The target was an aryldialkylphosphatase from Candidatus Bathyarchaeota archaeon: MHILTNTGLYKAPHLPKFAFEYSADRLAELWTKEILEGVEDTYIKAGFIKIAVNPGTIVPIQQKIVRAATRCSLATRAVIACHTGNGVAAMHLLKILNEEGLENNKFIVVHTDAEENIEYHLEIARQGAWVEYDGLSQNTSEKTLKLLRFMVDHGFEEQILLSQDAGWYNVGQPRGGNIRGYEYLIEKFVPSMKKNGFDQNLIDKILVENPAKAFQIE

The starting design was a 68-residue minibinder: GRYTLPNGTIVREYPLRERARLTIIDFPNGSVFVFLVVDGQAILIAFEENDDGDGEELLEVIEAVLRQ

Predicted complex (target, then binder):
């Protein structure tokens, strides 16, 4: 594989020293080089830029990181997957994207299901960014079904990413158990979607067509 | 299906529709990679990478699995 899988930075204070020392342009140059040097084989589509922000208005070091990721995305066409703290942070992120000139369909709002105010889910989707629901477990399965039904009923089935994000807030920790979330998604949750009125075409759109659009480098 | 490579890497493959599958590669060091394979193209859609891993070894295994 020639996909760069460790591009991007975590939340402070766990950031490496160079994240504080480098400008946004220098970070973007580093990540652009890592992505462009990674993929030569056309059967594997390139990776994505992985970043995280805290809840609320985004602090200056994280704003720099977001701008760097945006510039990297402009240079490489890689999508940004951002562990987003809440809807307020998401609105600030989308403003930064607009300032930098990146189309919102290059941005995934990770953990949208952690946001309790559903109006933020609608606004993220209306602005053309990806709404990712990834807090899926046996205990949250019913909540996830309701979120999916709500967004589909509002015409946003083409903006939904349904996954089990292996890189939660503490991305630097070993996560051997987290992969089992994708097993749960496929083996348990998909059958539950069928029992709750999601036909195969809609399931295919959410699980295949949407991620293929979101993660492809064009 | 599910199989285990000699080095302990676990591979799980889930058909989703005609010409699309999910391939999950779970390494002994805790690194995991999730690929959506559509029309013969493998798209990385989720990952967790252990910082202690040897990235070139992981990539060689991933390429071998995806090319099968």
């Amino acid at each position: 594989m020639h996909i760069l899988t460790n591009t991007g930075l975590y939340k402070a204070p766990h950031l490496p020293k160079f994240a504080f020392e480098y400008s946004a342009d220098r970070l973007a140059e580093l990540w652009t080089k890592e992505i462009l040097e990674g993929v030569e084989d056309t059967y594997i589509k390139a990776g994505f830029i992985k970043i995280a922000v805290n809840p609320g208005t985004i602090v200056p070091i994280q704003q720099k990181i977001v701008r760097a990721a945006t510039r990297c995305s402009l240079a490489t066409r890689a999508v940004i997957a951002c562990h987003t703290g809440n809807g307020v942070a998401a609105m600030h992120l989308l403003k930064i994207l607009n300032e930098e000139g990146l189309e919102n369909n290059k941005f995934i709002v990770v953990h949208t299901d952690a946001e309790e105010n559903i109006e933020y889910h609608l606004e993220i989707a209306r602005q053309g960014a990806w709404v990712e629901y990834d807090g899926l477990s046996q205990n949250t399965s019913e909540k996830t079904l309701k979120l999916l039904r709500f967004m589909v009923d509002h015409g946003f089935e083409e903006q939904i990413l349904l996954s089990q994000d292996a890189g939660w807030y503490n991305v630097g920790q070993p996560r051997g158990g987290n992969i089992r979330g994708y097993e749960y998604l496929i083996e348990k949750f998909v059958p539950s979607m069928k029992k709750n009125g999601f036909d195969q075409n809609l399931i295919d759109k959410i699980l295949v067509e949407n991620p293929a659009k979101a993660f492809q480098i064009e | 299906g599910r199989y285990t490579l000699p080095n302990g890497t676990i591979v799980r493959e889930y058909p989703l529709r005609e010409r699309a599958r999910l391939t999950i590669i779970d390494f002994p060091n805790g690194s995991v990679f999730v690929f959506l394979v559509v029309d013969g193209q493998a798209i990385l859609i989720a990952f967790e990478e252990n910082d202690d891993g040897d990235g070139e070894e992981l990539l060689e295994v991933i390429e071998a699995v995806l090319r099968q």

The binder's sheet lay against target helices bearing Tyr182, Ile186, Val208, Ala212 and Phe215, with salt bridges to the target's Glu183 and Glu209. Its fifth strand and its helix met the target loop around Tyr43 and Ile44. All structures here were computed, and every statement about binding rests on calculation, not experiment.

The first trial mutated the binder's valine 32 to isoleucine, phenylalanine 47 to leucine and glutamate 49 to glutamine, and ranked lower than the starting design. Leu47 still touched the target's Thr5, Asn6 and Phe48, Gln49 added a hydrogen bond to its Thr5, and position 32 stayed peripheral. Losing the aromatic ring may have mattered, but the contacts showed no clear cause.

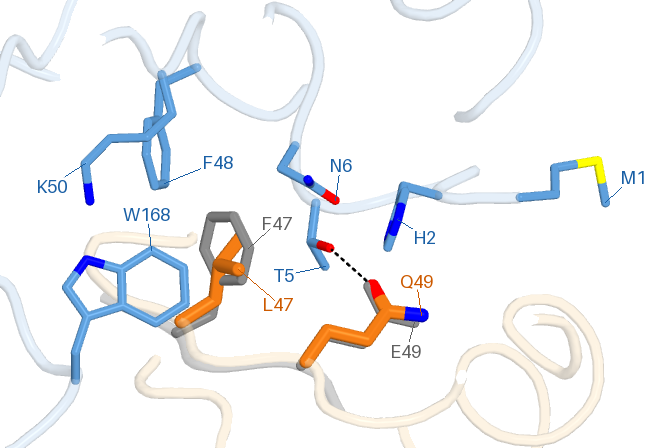
Phenylalanine 47 to leucine and glutamate 49 to glutamine near the target's Thr5, Asn6 and Phe48, with old side chains gray, new ones orange and target residues blue. Throughout, dashed lines are the polar contacts of just the one model drawn; a bond that most other predictions lack is treated as absent in the text.

Next, glutamine 41 to glutamate, alanine 42 to proline and glutamate 48 to alanine, all in the fifth strand, were predicted to destabilize the complex severely. Ala42 had made backbone hydrogen bonds with the target's Tyr43 and Lys45, while the other two only grazed the target. Proline has no amide hydrogen to donate, but the variant could not be placed reliably, so the cause remained open.

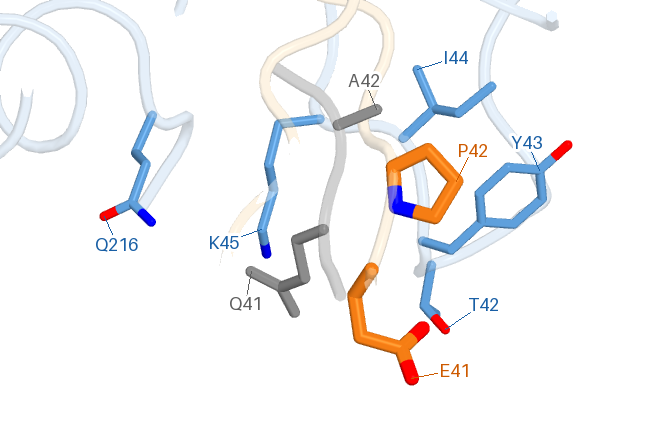
Alanine 42 to proline and glutamine 41 to glutamate, laid onto the parent's pose beside the target's Tyr43, Ile44 and Lys45.

With valine 32 to alanine, valine 34 to isoleucine and glutamine 41 to methionine, predicted affinity decreased sharply. Ala32 and Ile34 both reached the target's Ile179, and Met41 settled against its Lys45. However, the binder shifted, its Ile43 leaving the target's Lys45 and Ala212 and its Phe47 leaving the target's Phe48. Local gains apparently came at the expense of established packing.

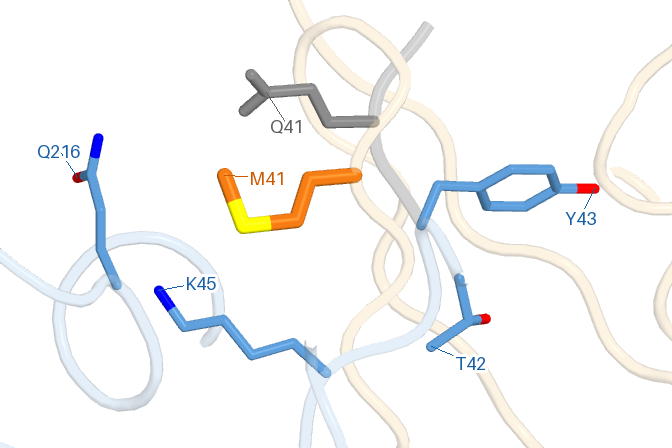
Glutamine 41 to methionine beside the target's Tyr43 and Lys45.

Arginine 12 to lysine, alanine 42 to proline and leucine 59 to arginine ranked higher, and this variant became the parent. Lys12 preserved the salt bridge to the target's Glu183, and Arg59 reached from the helix to its Thr42, which leucine had not steadily touched. The binder's Glu48 also paired with the target's Lys50, and the binder's Ile62 met the target's Ile44. Pro42 gave up alanine's backbone hydrogen bonds, so these were dispensable here, although no single mutation could be credited with the gain.

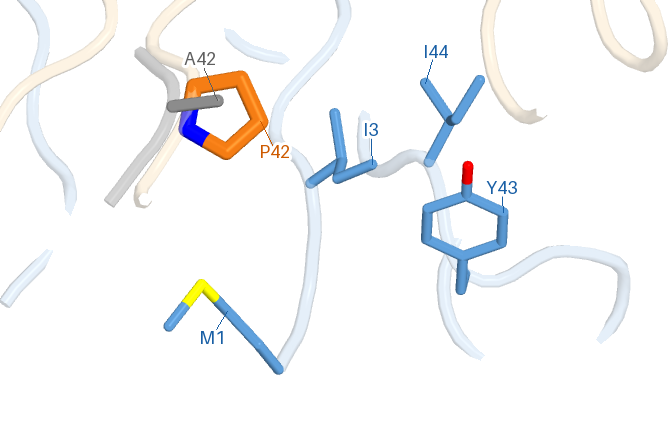
Alanine 42 to proline near the target's Tyr43 and Ile44.

Glutamine 41 to methionine, glutamate 49 to methionine and isoleucine 62 to leucine made a design inferior by the score. The methionines found new partners in the target's Lys45 and Tyr169, respectively, and Leu62 stayed on its Ile44. The binder moved, though, gaining a backbone hydrogen bond to the target's Trp168 but breaking the salt bridge to its Lys50, perhaps a poor exchange.

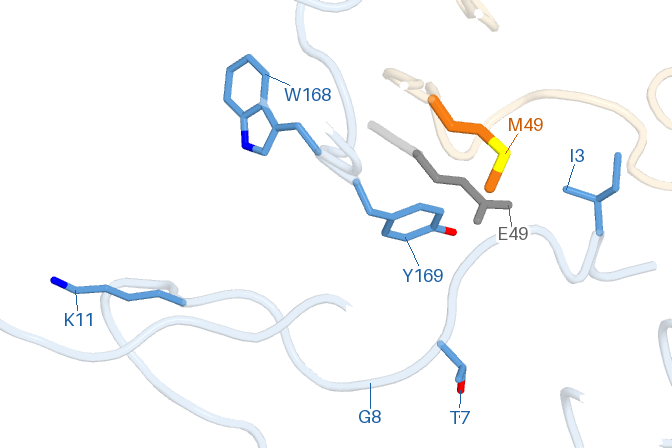
Glutamate 49 to methionine near the target's Trp168 and Tyr169.

Tyrosine 14 to phenylalanine, isoleucine 43 to lysine and leucine 66 to valine were predicted to destabilize the complex. Phe14 kept its packing but lacked the hydroxyl that had bonded to the target's Glu187. Lys43 stayed on the target's Phe215 but left Ala212 and Gln216 for Ile217, putting a charge on a largely nonpolar patch. Either could explain the loss, whereas position 66 had no lasting contact before or after.

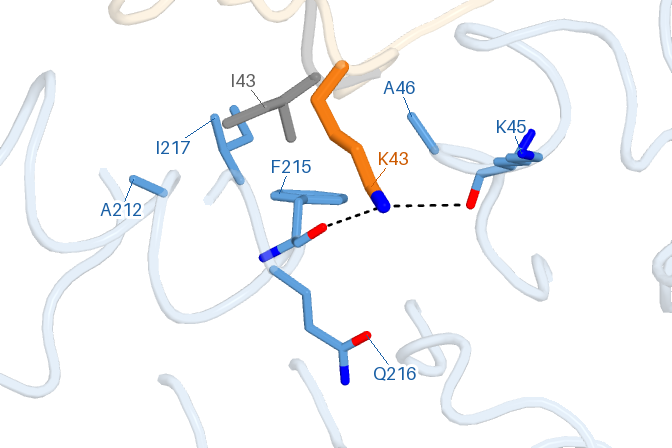
Isoleucine 43 to lysine among the target's Ala212, Phe215, Gln216 and Ile217.

The variant with valine 34 to alanine, alanine 46 to valine and asparagine 50 to arginine was much less likely to bind, by the model. The binder's Val34 and Ala46 had both rested on the target's Tyr182, while its Asn50 lay off the interface. Shrinking one and enlarging the other may have spoiled the fit around that ring, but no dependable pose emerged to confirm it.

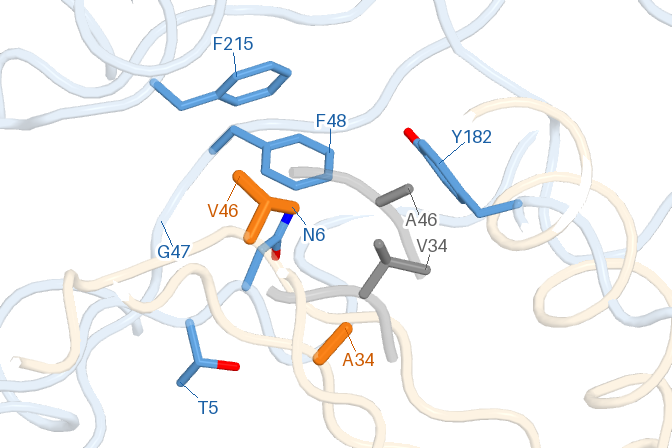
Alanine 46 to valine and valine 34 to alanine, laid onto the parent's pose near the target's Tyr182 and Phe215.

Predicted affinity decreased with leucine 16 to alanine, leucine 36 to valine and leucine 66 to methionine. Val36 retained the target's Val208, Pro211 and Ala212, and Met66 reached its Tyr43, but Ala16 no longer touched its Ile186. The binder slid, with its Tyr14 turning from the target's Glu187 toward Gln200 and Asp204. The two leucines in the sheet may have supplied the bulk that held it in register.

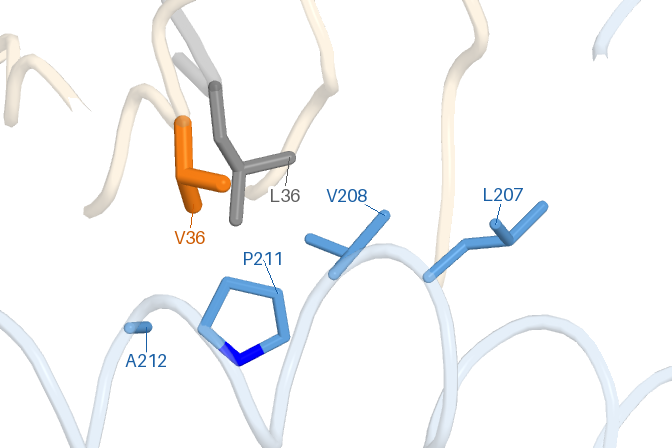
Leucine 36 to valine against the target's Val208, Pro211 and Ala212.

Lysine 12 to glutamine, arginine 17 to methionine and phenylalanine 47 to asparagine left predicted affinity about the same, and the parent was retained. Both salt bridges, to the target's Glu183 and Glu209, disappeared, though Met17 still lay on its Asp204 and Val208. Asn47 traded aromatic packing for a hydrogen bond to the target's Asn6 and kept the backbone bond to its Lys50. New hydrogen bonds from the binder's helix to the target's Tyr43 may have offset the losses.

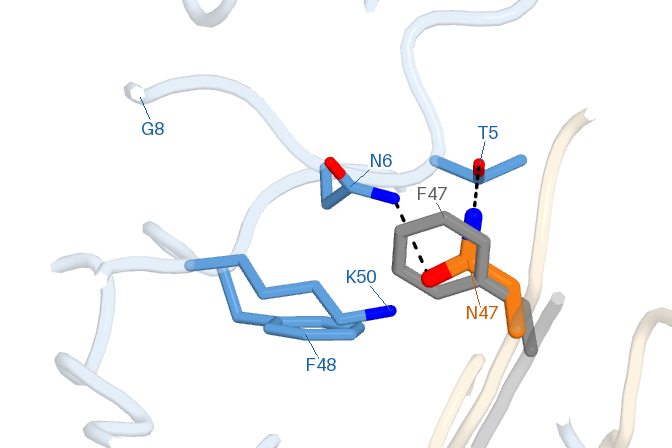
Phenylalanine 47 to asparagine beside the target's Asn6, Phe48 and Lys50.

Aspartate 26 to glutamate, glycine 55 to alanine and glutamate 63 to valine ranked far lower. Position 26 stayed clear of the target, while Ala55 added a contact with the target's Met1. Val63 only brushed the target's Tyr43 and Ile44, against which glutamate had lain. The binder shifted and its Ile62 left the target's Ile44, suggesting that the helix had been unseated.

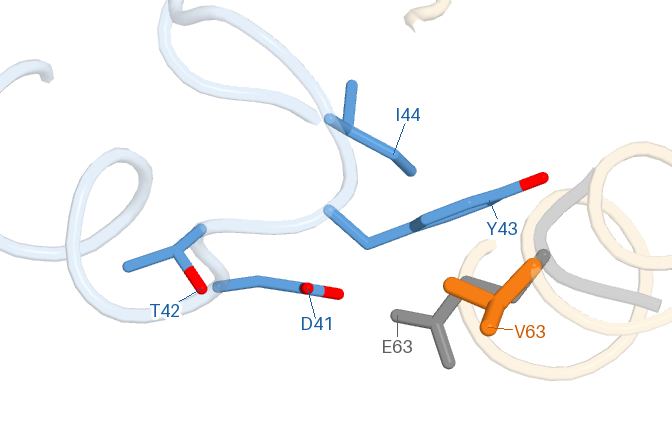
Glutamate 63 to valine near the target's Tyr43 and Ile44.

Lysine 12 to arginine, phenylalanine 35 to arginine and glutamine 41 to leucine were predicted to destabilize the complex greatly. The model found no convincing placement. Arg12 had already paired with the target's Glu183 in the starting design, making it an unlikely culprit. Neither of the other positions had steadily touched the target, and a charge replacing Phe35 may have disturbed the binder's own core.

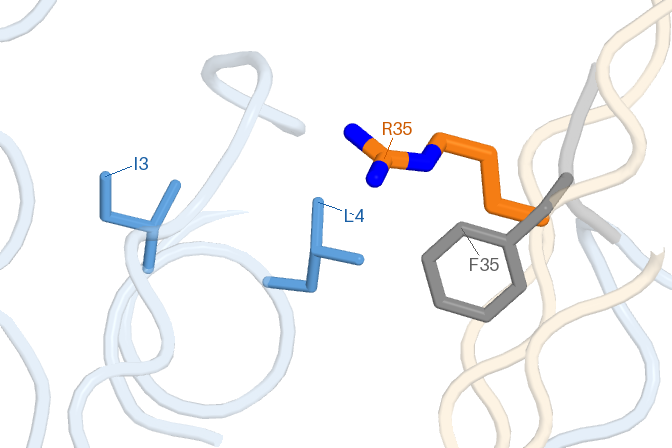
Phenylalanine 35 to arginine near the target's Ile3 and Leu4.

Valine 34 to threonine, phenylalanine 47 to methionine and aspartate 51 to alanine proved inferior by the score. Thr34 remained on the target's Tyr182 but brought a hydroxyl to a nonpolar contact. Met47 kept the target's Asn6 while losing Phe48 and Lys50, including the backbone hydrogen bond. Position 51 stayed off the interface, and a new salt bridge from the binder's Asp26 to the target's Arg175 evidently did not compensate.

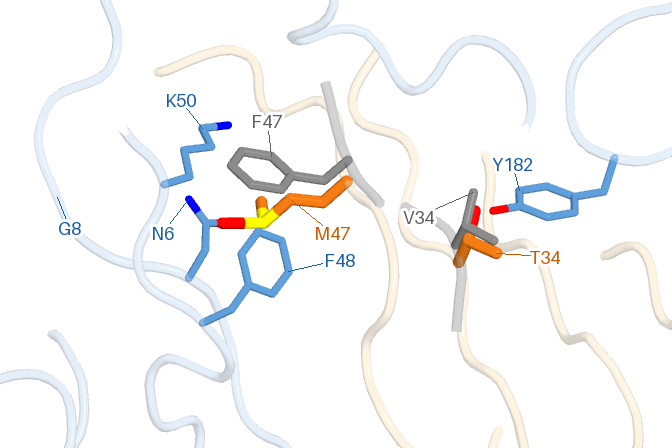
Phenylalanine 47 to methionine and valine 34 to threonine, with the target's Asn6, Phe48, Lys50 and Tyr182.

After glutamine 41 to phenylalanine, glutamate 48 to glutamine and arginine 59 to asparagine, predicted affinity decreased steeply. Phe41 found no partner, neutral Gln48 lost the salt bridge to the target's Lys50, and the shorter Asn59 no longer reached its Thr42. The binder moved and its Phe47 also let go of the target's Lys50, so several supports seem to have failed together.

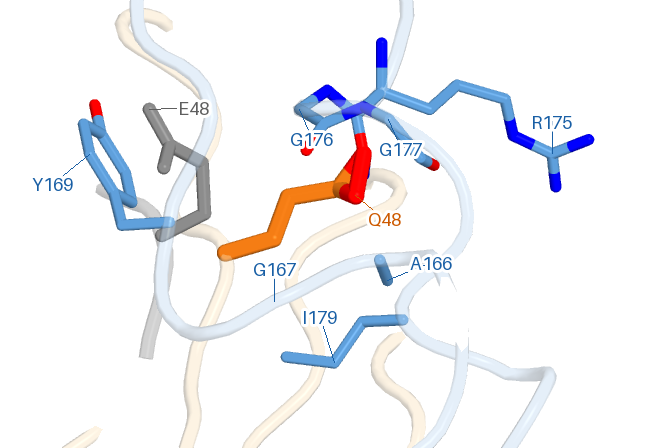
Glutamate 48 to glutamine near the target's Gly177 and Ile179.

Alanine 20 to glycine, isoleucine 43 to valine and alanine 46 to leucine made a variant far less likely to bind, by the model. Gly20 lost the target's Val208, and Val43 held only its Phe215, giving up Ala212 and Gln216. Leu46 reached the target's Ile179 as well as Tyr182, but the backbone bond to its Lys50 was lost. Thinner packing on one side and extra bulk on the other probably seated the sheet less well.

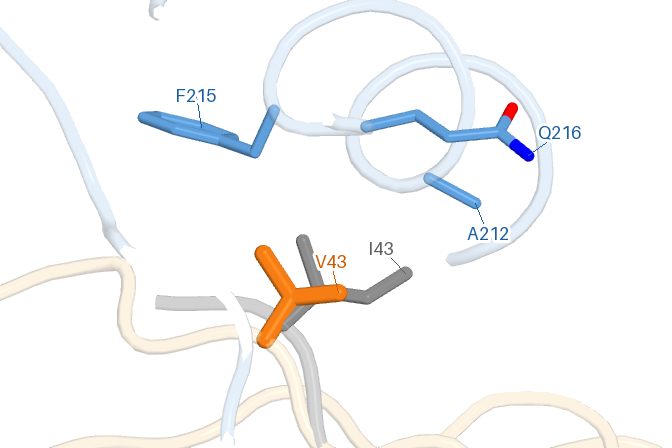
Isoleucine 43 to valine beside the target's Ala212, Phe215 and Gln216.

Proline 15 to glutamate, aspartate 26 to glutamate and glutamate 63 to threonine were superior by the score, and were carried forward. Glu15 made no lasting contact, Glu26 sat near the like charge of the target's Glu183, and Thr63 only skimmed its Ile44, which the binder's Pro42 now met. These contacts did not explain the gain. Removing a proline from the second strand may have helped the fold, but that was not tested alone.

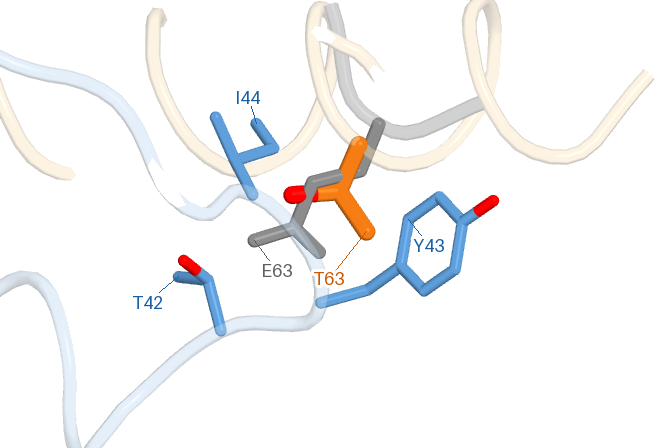
Glutamate 63 to threonine near the target's Tyr43 and Ile44.

That variant was the best overall, ranking far higher than the start with a confidently predicted interface. It carried Lys12, Glu15, Glu26, Pro42, Arg59 and Thr63: GRYTLPNGTIVKEYELRERARLTIIEFPNGSVFVFLVVDGQPILIAFEENDDGDGEELREVITAVLRQ

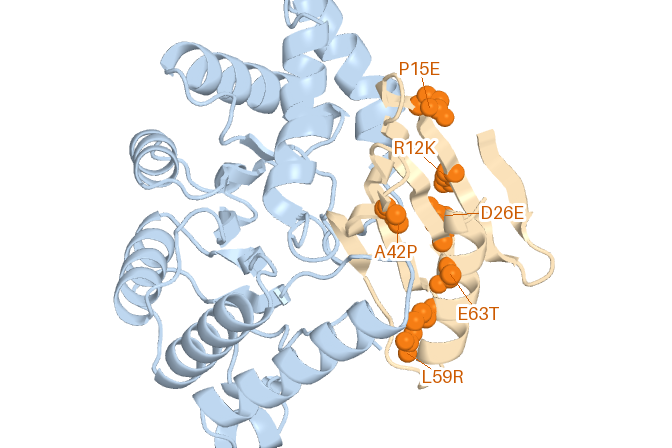
The final complex, with the target pale blue, the binder pale orange and side chains differing from the start as orange spheres.

For this target, the predictions favored a closely fitted nonpolar sheet. The binder's Leu16, Ala20 and Leu36 covered the target's Val208, its Leu22, Ile24 and Val34 covered the target's Tyr182, and its Ile43 spanned the target's Ala212 and Phe215. At the edges, the best design used Tyr14 to hydrogen-bond to the target's Glu187, Phe47 to pack on the target's Phe48 and bond through its backbone to the target's Lys50, and a long Arg59 to reach the target's Thr42. Positive charges at binder positions 12 and 17 suited the acidic rim, though they could be traded away alongside other changes.

The predictions argued against trimming binder positions 16, 20, 36 or 43, adding polarity at 34 or 43, enlarging Ala46, charging position 35, or replacing Gln41 or Glu48. Since mutations always came in groups, these were trends rather than isolated effects. New contacts that came with a shift of the whole binder were consistently disfavored.